Nanobody variants against a Chloroflexota cyclase

Target, the cyclase from Chloroflexota: MNVKVIVSFEVEDWGHFKEKFDSFEPFRTEAGITANAHKQVGTANTVFIIGDAPSIEAFQAFSGSDAQAERMTSAGVKSAPNVVVLES

Starting binder, a nanobody numbered sequentially along its chain: EVQLVESGGGLVQTGDSLRLSCAASGSNLLFSVVAWFRQAPGKQRELVARVDALGGTNYADFAKVRFTISRDTAKQTVYLQMSSLRPEDTAVYYCAVRWWPMRYWGQGTQVTVSS

A model of the two together, with the target as the first chain:
Amino acid sequence: MNVKVIVSFEVEDWGHFKEKFDSFEPFRTEAGITANAHKQVGTANTVFIIGDAPSIEAFQAFSGSDAQAERMTSAGVKSAPNVVVLES
Amino acid sequence: EVQLVESGGGLVQTGDSLRLSCAASGSNLLFSVVAWFRQAPGKQRELVARVDALGGTNYADFAKVRFTISRDTAKQTVYLQMSSLRPEDTAVYYCAVRWWPMRYWGQGTQVTVSS
Repeated sequence: MNVKVIVSFEVEDWGHFKEKFDSFEPFRTEAGITANAHKQVGTANTVFIIGDAPSIEAFQAFSGSDAQAERMTSAGVKSAPNVVVLES
Repeated sequence: EVQLVESGGGLVQTGDSLRLSCAASGSNLLFSVVAWFRQAPGKQRELVARVDALGGTNYADFAKVRFTISRDTAKQTVYLQMSSLRPEDTAVYYCAVRWWPMRYWGQGTQVTVSS
């Protein structure tokens, strides 16, 4: 059913990532996903995304799409994400 | 760390079928886009088929009828079922996984189709 999602990765520049991430909010909303981006304390460029999706399938469809991959590339993501999906 | 190991290649005759497998480790295929590419000698690597995390597929024109991509997330494995093989299908076949934004490649498995 509803799931909480925690995703982490490295970015080239936090400020650039944050600006792009915020600009992409309409695509998350269309998929029924809400999320906030946080820079990890004590790092320059480690990002944690904490969000909610209506199901694991909705998250899979969004996160696995070519469009999302292109958006994350343009936002400067430079590592494979670590993904944790939790019951909520 | 993501590792991809292809298997199932070999020497076959025109008209044969072959099933390629790609075992993934260090990656979660539940969230990944997986693709098969091929490269014939002297040619550029080309997309054969792609499957997204929900099972949506895309095929190159030459593959649309004869090849089927699928995945088994429980086994962390991706398959390419090839049928009606032709000599022009001779190539090294590569499994690729995009776990955005990163793309990972296997070593490749040789498929040789004799006339």

All structures and binding changes here are computer predictions, not measurements.

1. The binder's M102, in CDR3, lies against target K78, S79 and A80. What does the swap M102->V do? Result: Computed binding is essentially unchanged, and the starting design remains the incumbent. The variant cannot be placed reliably, so valine's contacts are unknown.

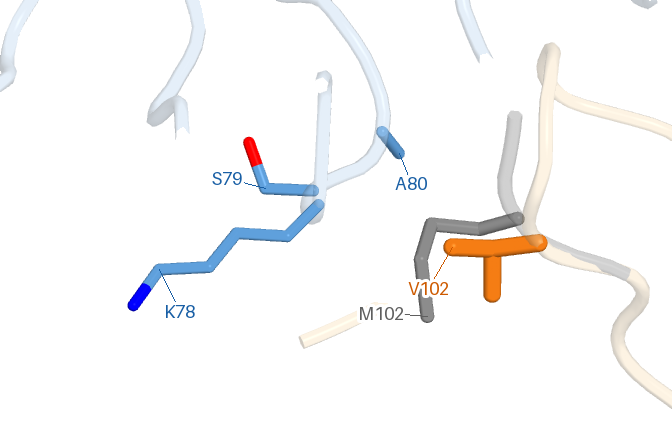
M102->V beside target K78, S79 and A80, with the old side chain gray, the new one orange and target residues blue. In every panel, a dashed line is a polar contact in that particular model; the discussion ignores those that don't recur across predictions.

2. Also in CDR3, W100 touches target F9, A69, M72 and P81 and hydrogen-bonds to the backbone of S63. How does W100->R fare? Result: It ranks worse, with an uncertain binding position. A charged side chain probably suits this largely nonpolar patch poorly.

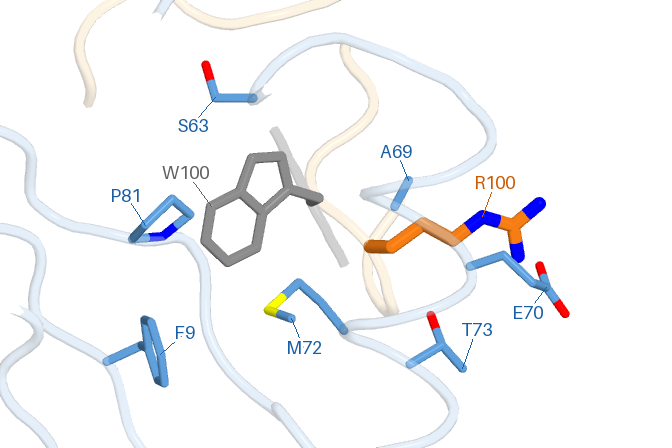
W100->R with target F9, S63, A69, M72 and P81.

3. In CDR2, L54 rests on the target's helical E57, Q60 and A61. What follows from L54->F? Result: Computed binding goes down, and no dependable complex emerges. A rigid ring may be too bulky against this helix.

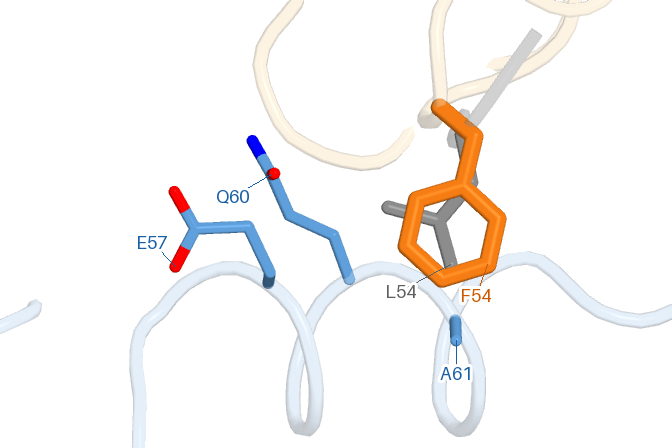
L54->F with target E57, Q60 and A61.

4. In CDR1, F31 bridges the target's helical F59 and Q60 and its strand residues V83 and V85. What about F31->S? Result: The swap is predicted to impair binding. The geometry is unresolved, but small, polar serine presumably cannot cover this hydrophobic surface.

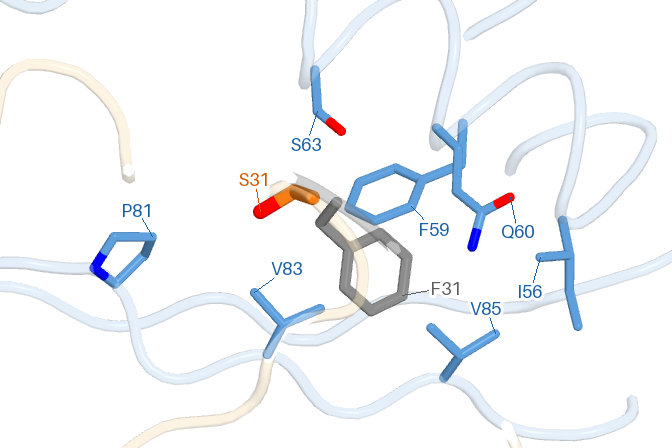
F31->S with target F59, Q60, V83 and V85.

5. While F31 makes those contacts, D52 in CDR2 only grazes target G64. How does F31->G + D52->L compare? Result: The pair underperforms in silico and has no clear placement. Losing the ring would fit the serine outcome, though the swaps cannot be separated.

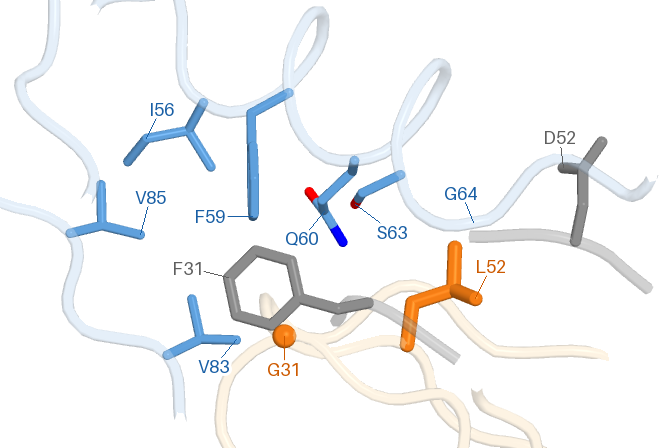
F31->G + D52->L with target F59, Q60, G64, V83 and V85.

6. The binder's R98, in CDR3, leans on target D66 and forms a salt bridge with it. What happens with R98->A? Result: This variant ranks worse, with its docking in doubt. Alanine has neither reach nor charge, so the missing salt bridge is a likely cause.

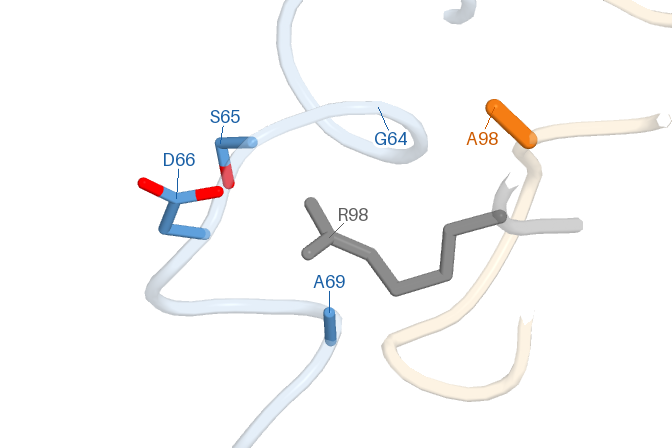
R98->A with target G64, S65, D66 and A69.

7. Back at F31, the ring covers target F59, Q60, V83 and V85. What is the effect of F31->E? Result: It is predicted to be damaging. No trustworthy structure results, but burying a carboxylate among mostly nonpolar groups is probably costly.

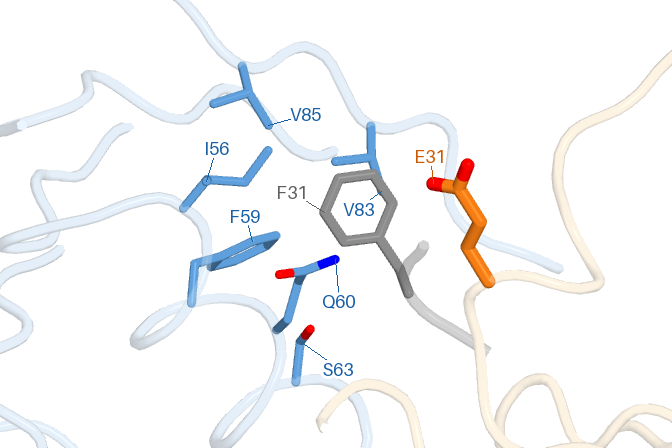
F31->E, laid onto the earlier design's pose, with target F59, Q60, V83 and V85.

8. The binder's V33, in CDR1, just brushes target G64. Where does V33->D rank? Result: It ranks worse, and its orientation is uncertain. So faint an original contact does not explain the loss.

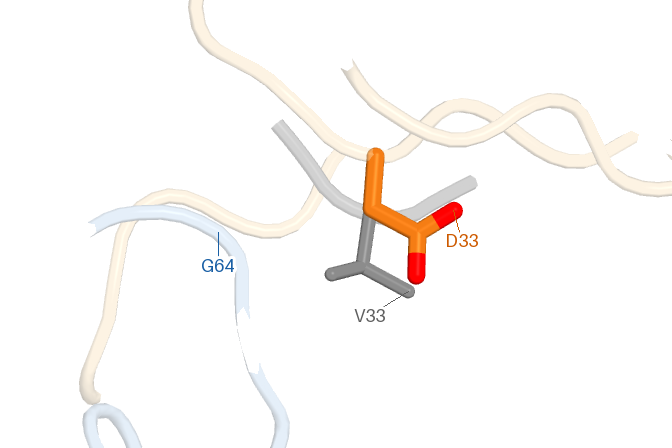
V33->D with target G64.

9. The binder's L54 meets target E57, Q60 and A61, while P101 in CDR3 meets T73 and V77. What comes of L54->V + P101->W? Result: Computed binding goes up, making this the incumbent. V54 touches only A61. W101 spreads across target F9, A69, M72, V77 and P81 and hydrogen-bonds to the S79 backbone. The binder's W100 trades F9 and A69 for F59 and V83, and W99 leaves A80. Fuller coverage of the nonpolar surface may help, but neither swap can be credited alone.

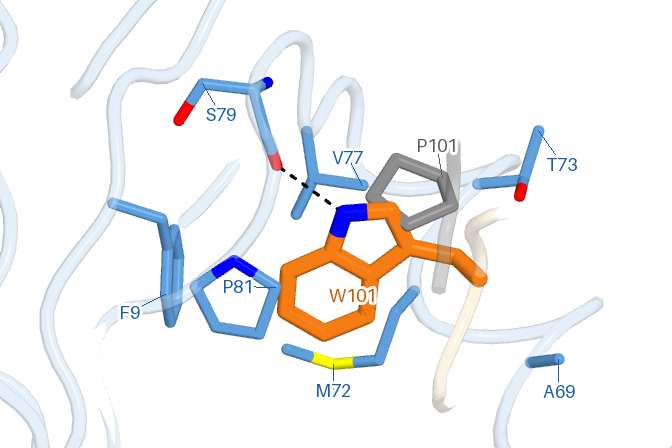
P101->W with target F9, A69, M72, V77, S79 and P81.

10. In this incumbent, F31 is modelled against target Q60, and W101 holds the contacts just described. How does F31->Y + W101->Y perform? Result: It underperforms in silico. Y31 touches target I56 and Q60, while Y101 keeps the S79 hydrogen bond and most neighbours but loses F9. Either added hydroxyl might sit poorly, and the cause is not isolated.

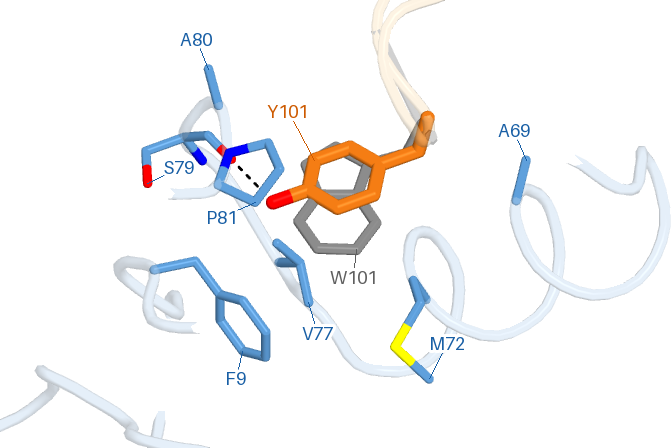
W101->Y with target F9, A69, M72, V77, S79 and P81.

11. In CDR2, R50 forms a salt bridge with target D66, while M102 touches A80. What does R50->G + M102->T bring? Result: Computed binding goes down. G50 makes no lasting target contact, whereas T102 still reaches A80. The lost charge pair is a plausible cause, though threonine may contribute.

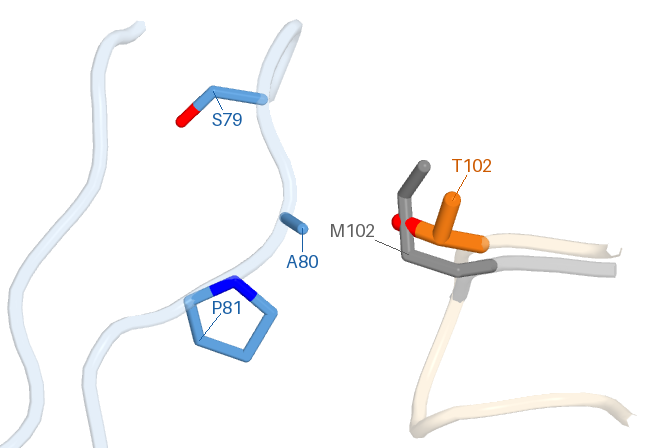
M102->T with target S79, A80 and P81.

12. The binder's R98 now touches target D66 and A69, keeps its salt bridge and hydrogen-bonds to the G64 backbone. What about R98->S? Result: The variant ranks far worse and cannot be positioned reliably. Like alanine, serine is short and uncharged, which suggests that this site needs arginine's reach and charge.

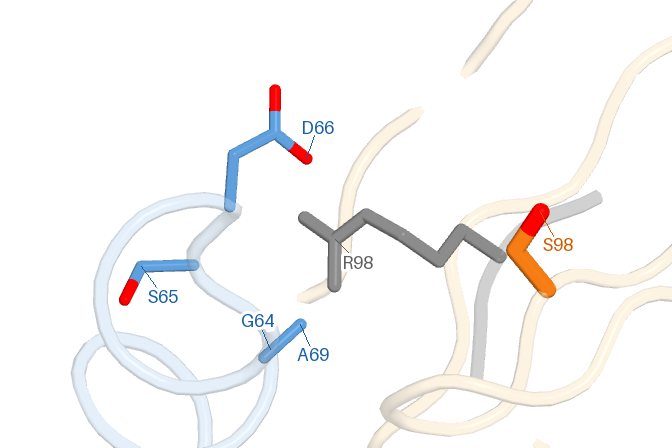
R98->S with target G64, D66 and A69.

13. The binder's M102 still rests on target A80. How does M102->K compare? Result: It is predicted to impair binding, and its placement is doubtful. Since valine was tolerated earlier, the charge may be the problem, perhaps because target K78 is nearby.

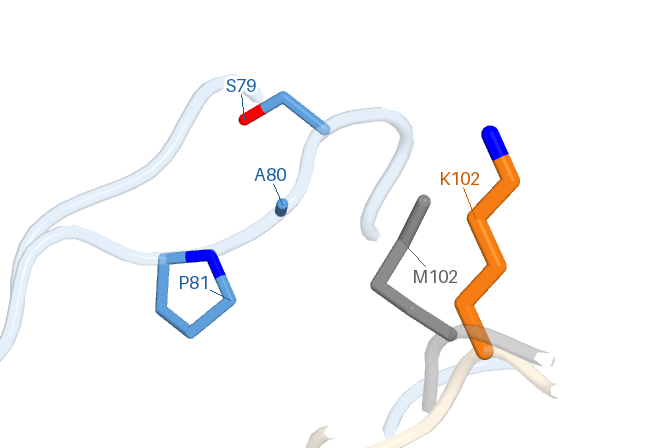
M102->K with target S79, A80 and P81.

14. The binder's W101 covers target F9, A69, M72, V77 and P81 and bonds to the S79 backbone. What follows from W101->M? Result: The swap is predicted to be tolerated, ranking about level, and the incumbent stays. The binder shifts, placing M101 against target A69, E70 and T73. Binder S27 and N28 gain hydrogen bonds to the backbones of target P81 and V83, respectively, and F31 moves from Q60 to S63. R50 loses its salt bridge and R98 its G64 bond. These gains and losses may cancel.

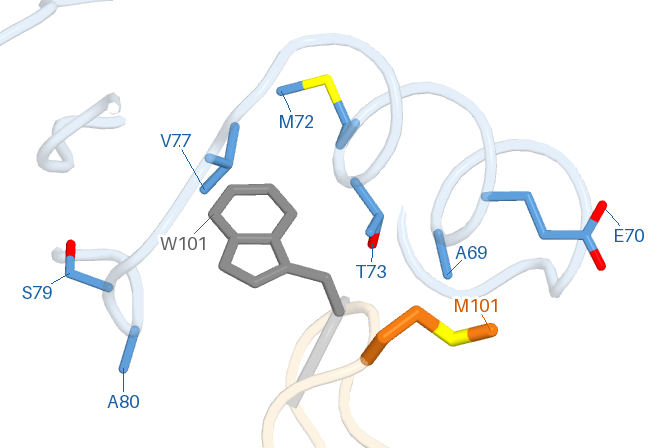
W101->M with target A69, E70, M72, T73 and V77.

15. The binder's W100 now lies against target V7, F59, S63, P81 and V83. What does W100->F do? Result: It outperforms the incumbent in silico and replaces it. F100 keeps these contacts except V7, and binder R98 lies less closely against D66. A smaller nonpolar ring may fit better beside W101, although the contacts alone do not explain the gain.

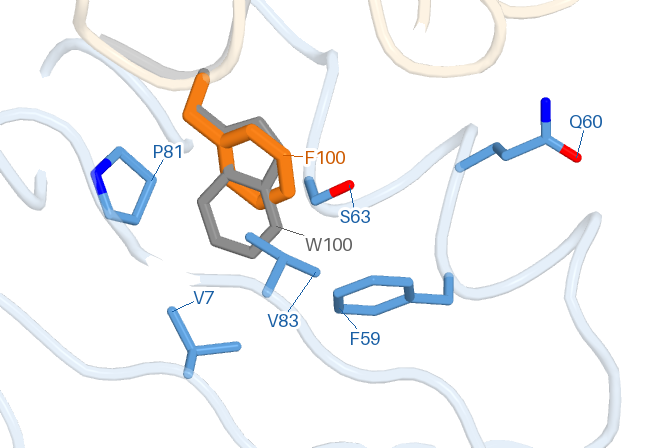
W100->F with target V7, F59, S63, P81 and V83.

16. In CDR2, A53 only skims target Q60 and G64. How does A53->P fare? Result: The swap is predicted to be advantageous and is carried forward. P53 sits firmly against both residues. Its ring probably fills the gap and may stiffen the loop.

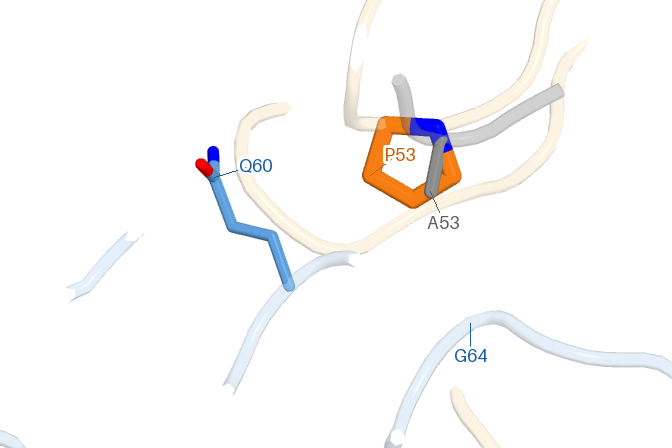
A53->P with target Q60 and G64.

17. In CDR3, W99 contacts target P81 and V83. What is the effect of W99->Y? Result: Computed binding goes up, giving a new incumbent. Y99 keeps only P81, while binder F31 gains target V83 and V54 gains E57. The smaller ring may let the other loops settle closer.

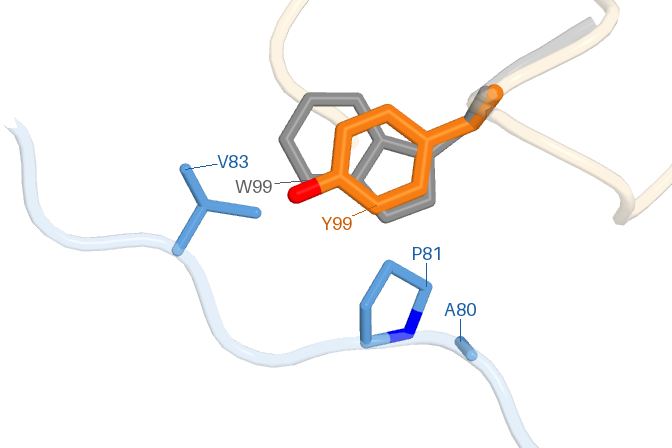
W99->Y with target A80, P81 and V83.

18. The binder's F31 again spans target F59, Q60, V83 and V85. What does F31->E do in this setting? Result: It ranks far worse, with no reliable complex. As before, a charge in place of the ring probably mismatches this hydrophobic site.

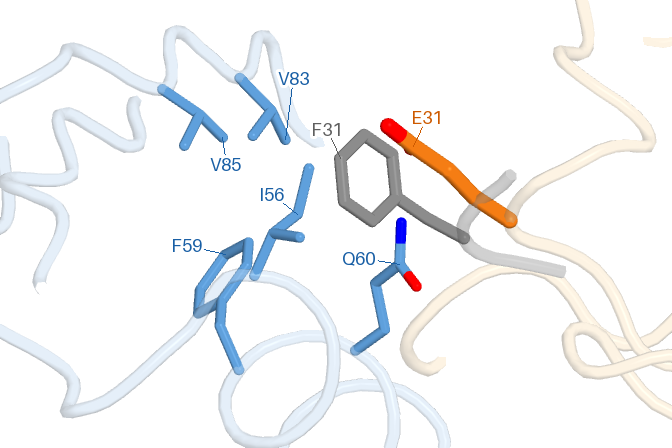
F31->E with target F59, Q60, V83 and V85.

The best design carries A53->P + L54->V + W99->Y + W100->F + P101->W. It ranks far better than the start, and its interface is predicted with confidence.

Final binder: EVQLVESGGGLVQTGDSLRLSCAASGSNLLFSVVAWFRQAPGKQRELVARVDPVGGTNYADFAKVRFTISRDTAKQTVYLQMSSLRPEDTAVYYCAVRYFWMRYWGQGTQVTVSS

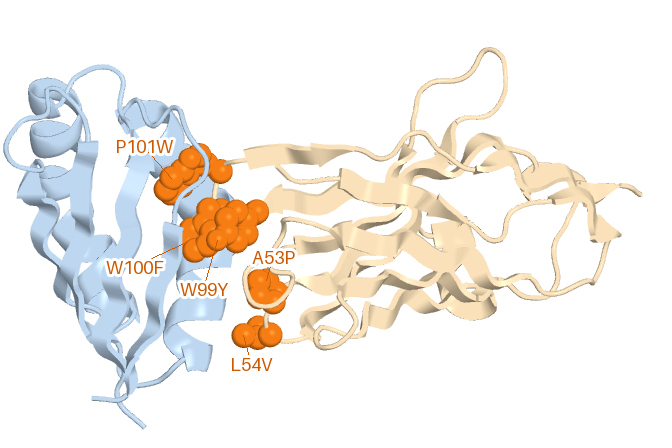
The whole final complex, with the target pale blue, the binder pale orange and side chains that differ from the start as orange spheres.

What does this target want from a binder? The predictions favor hydrophobic coverage supported by positive charge. Phenylalanine at binder position 31 covers target F59, Q60, V83 and V85, and phenylalanine at 100 covers F59, S63, P81 and V83. Tryptophan at 101 meets target F9, M72, V77 and P81 and bonds to the S79 backbone, though methionine ranks similarly in a shifted pose. Tyrosine at 99 is preferred to tryptophan beside target P81.

Arginine is favored at binder position 98, paired with target D66, and less certainly at 50, which was only changed alongside another swap. Compact P53 and V54 suit the target helix around Q60, though valine was never tried alone. Position 102 appears to accept methionine or valine.

The predictions argue against small or acidic residues at binder position 31, aspartate at 33, phenylalanine at 54, short neutral side chains at 98, and positive charge at 100 or 102.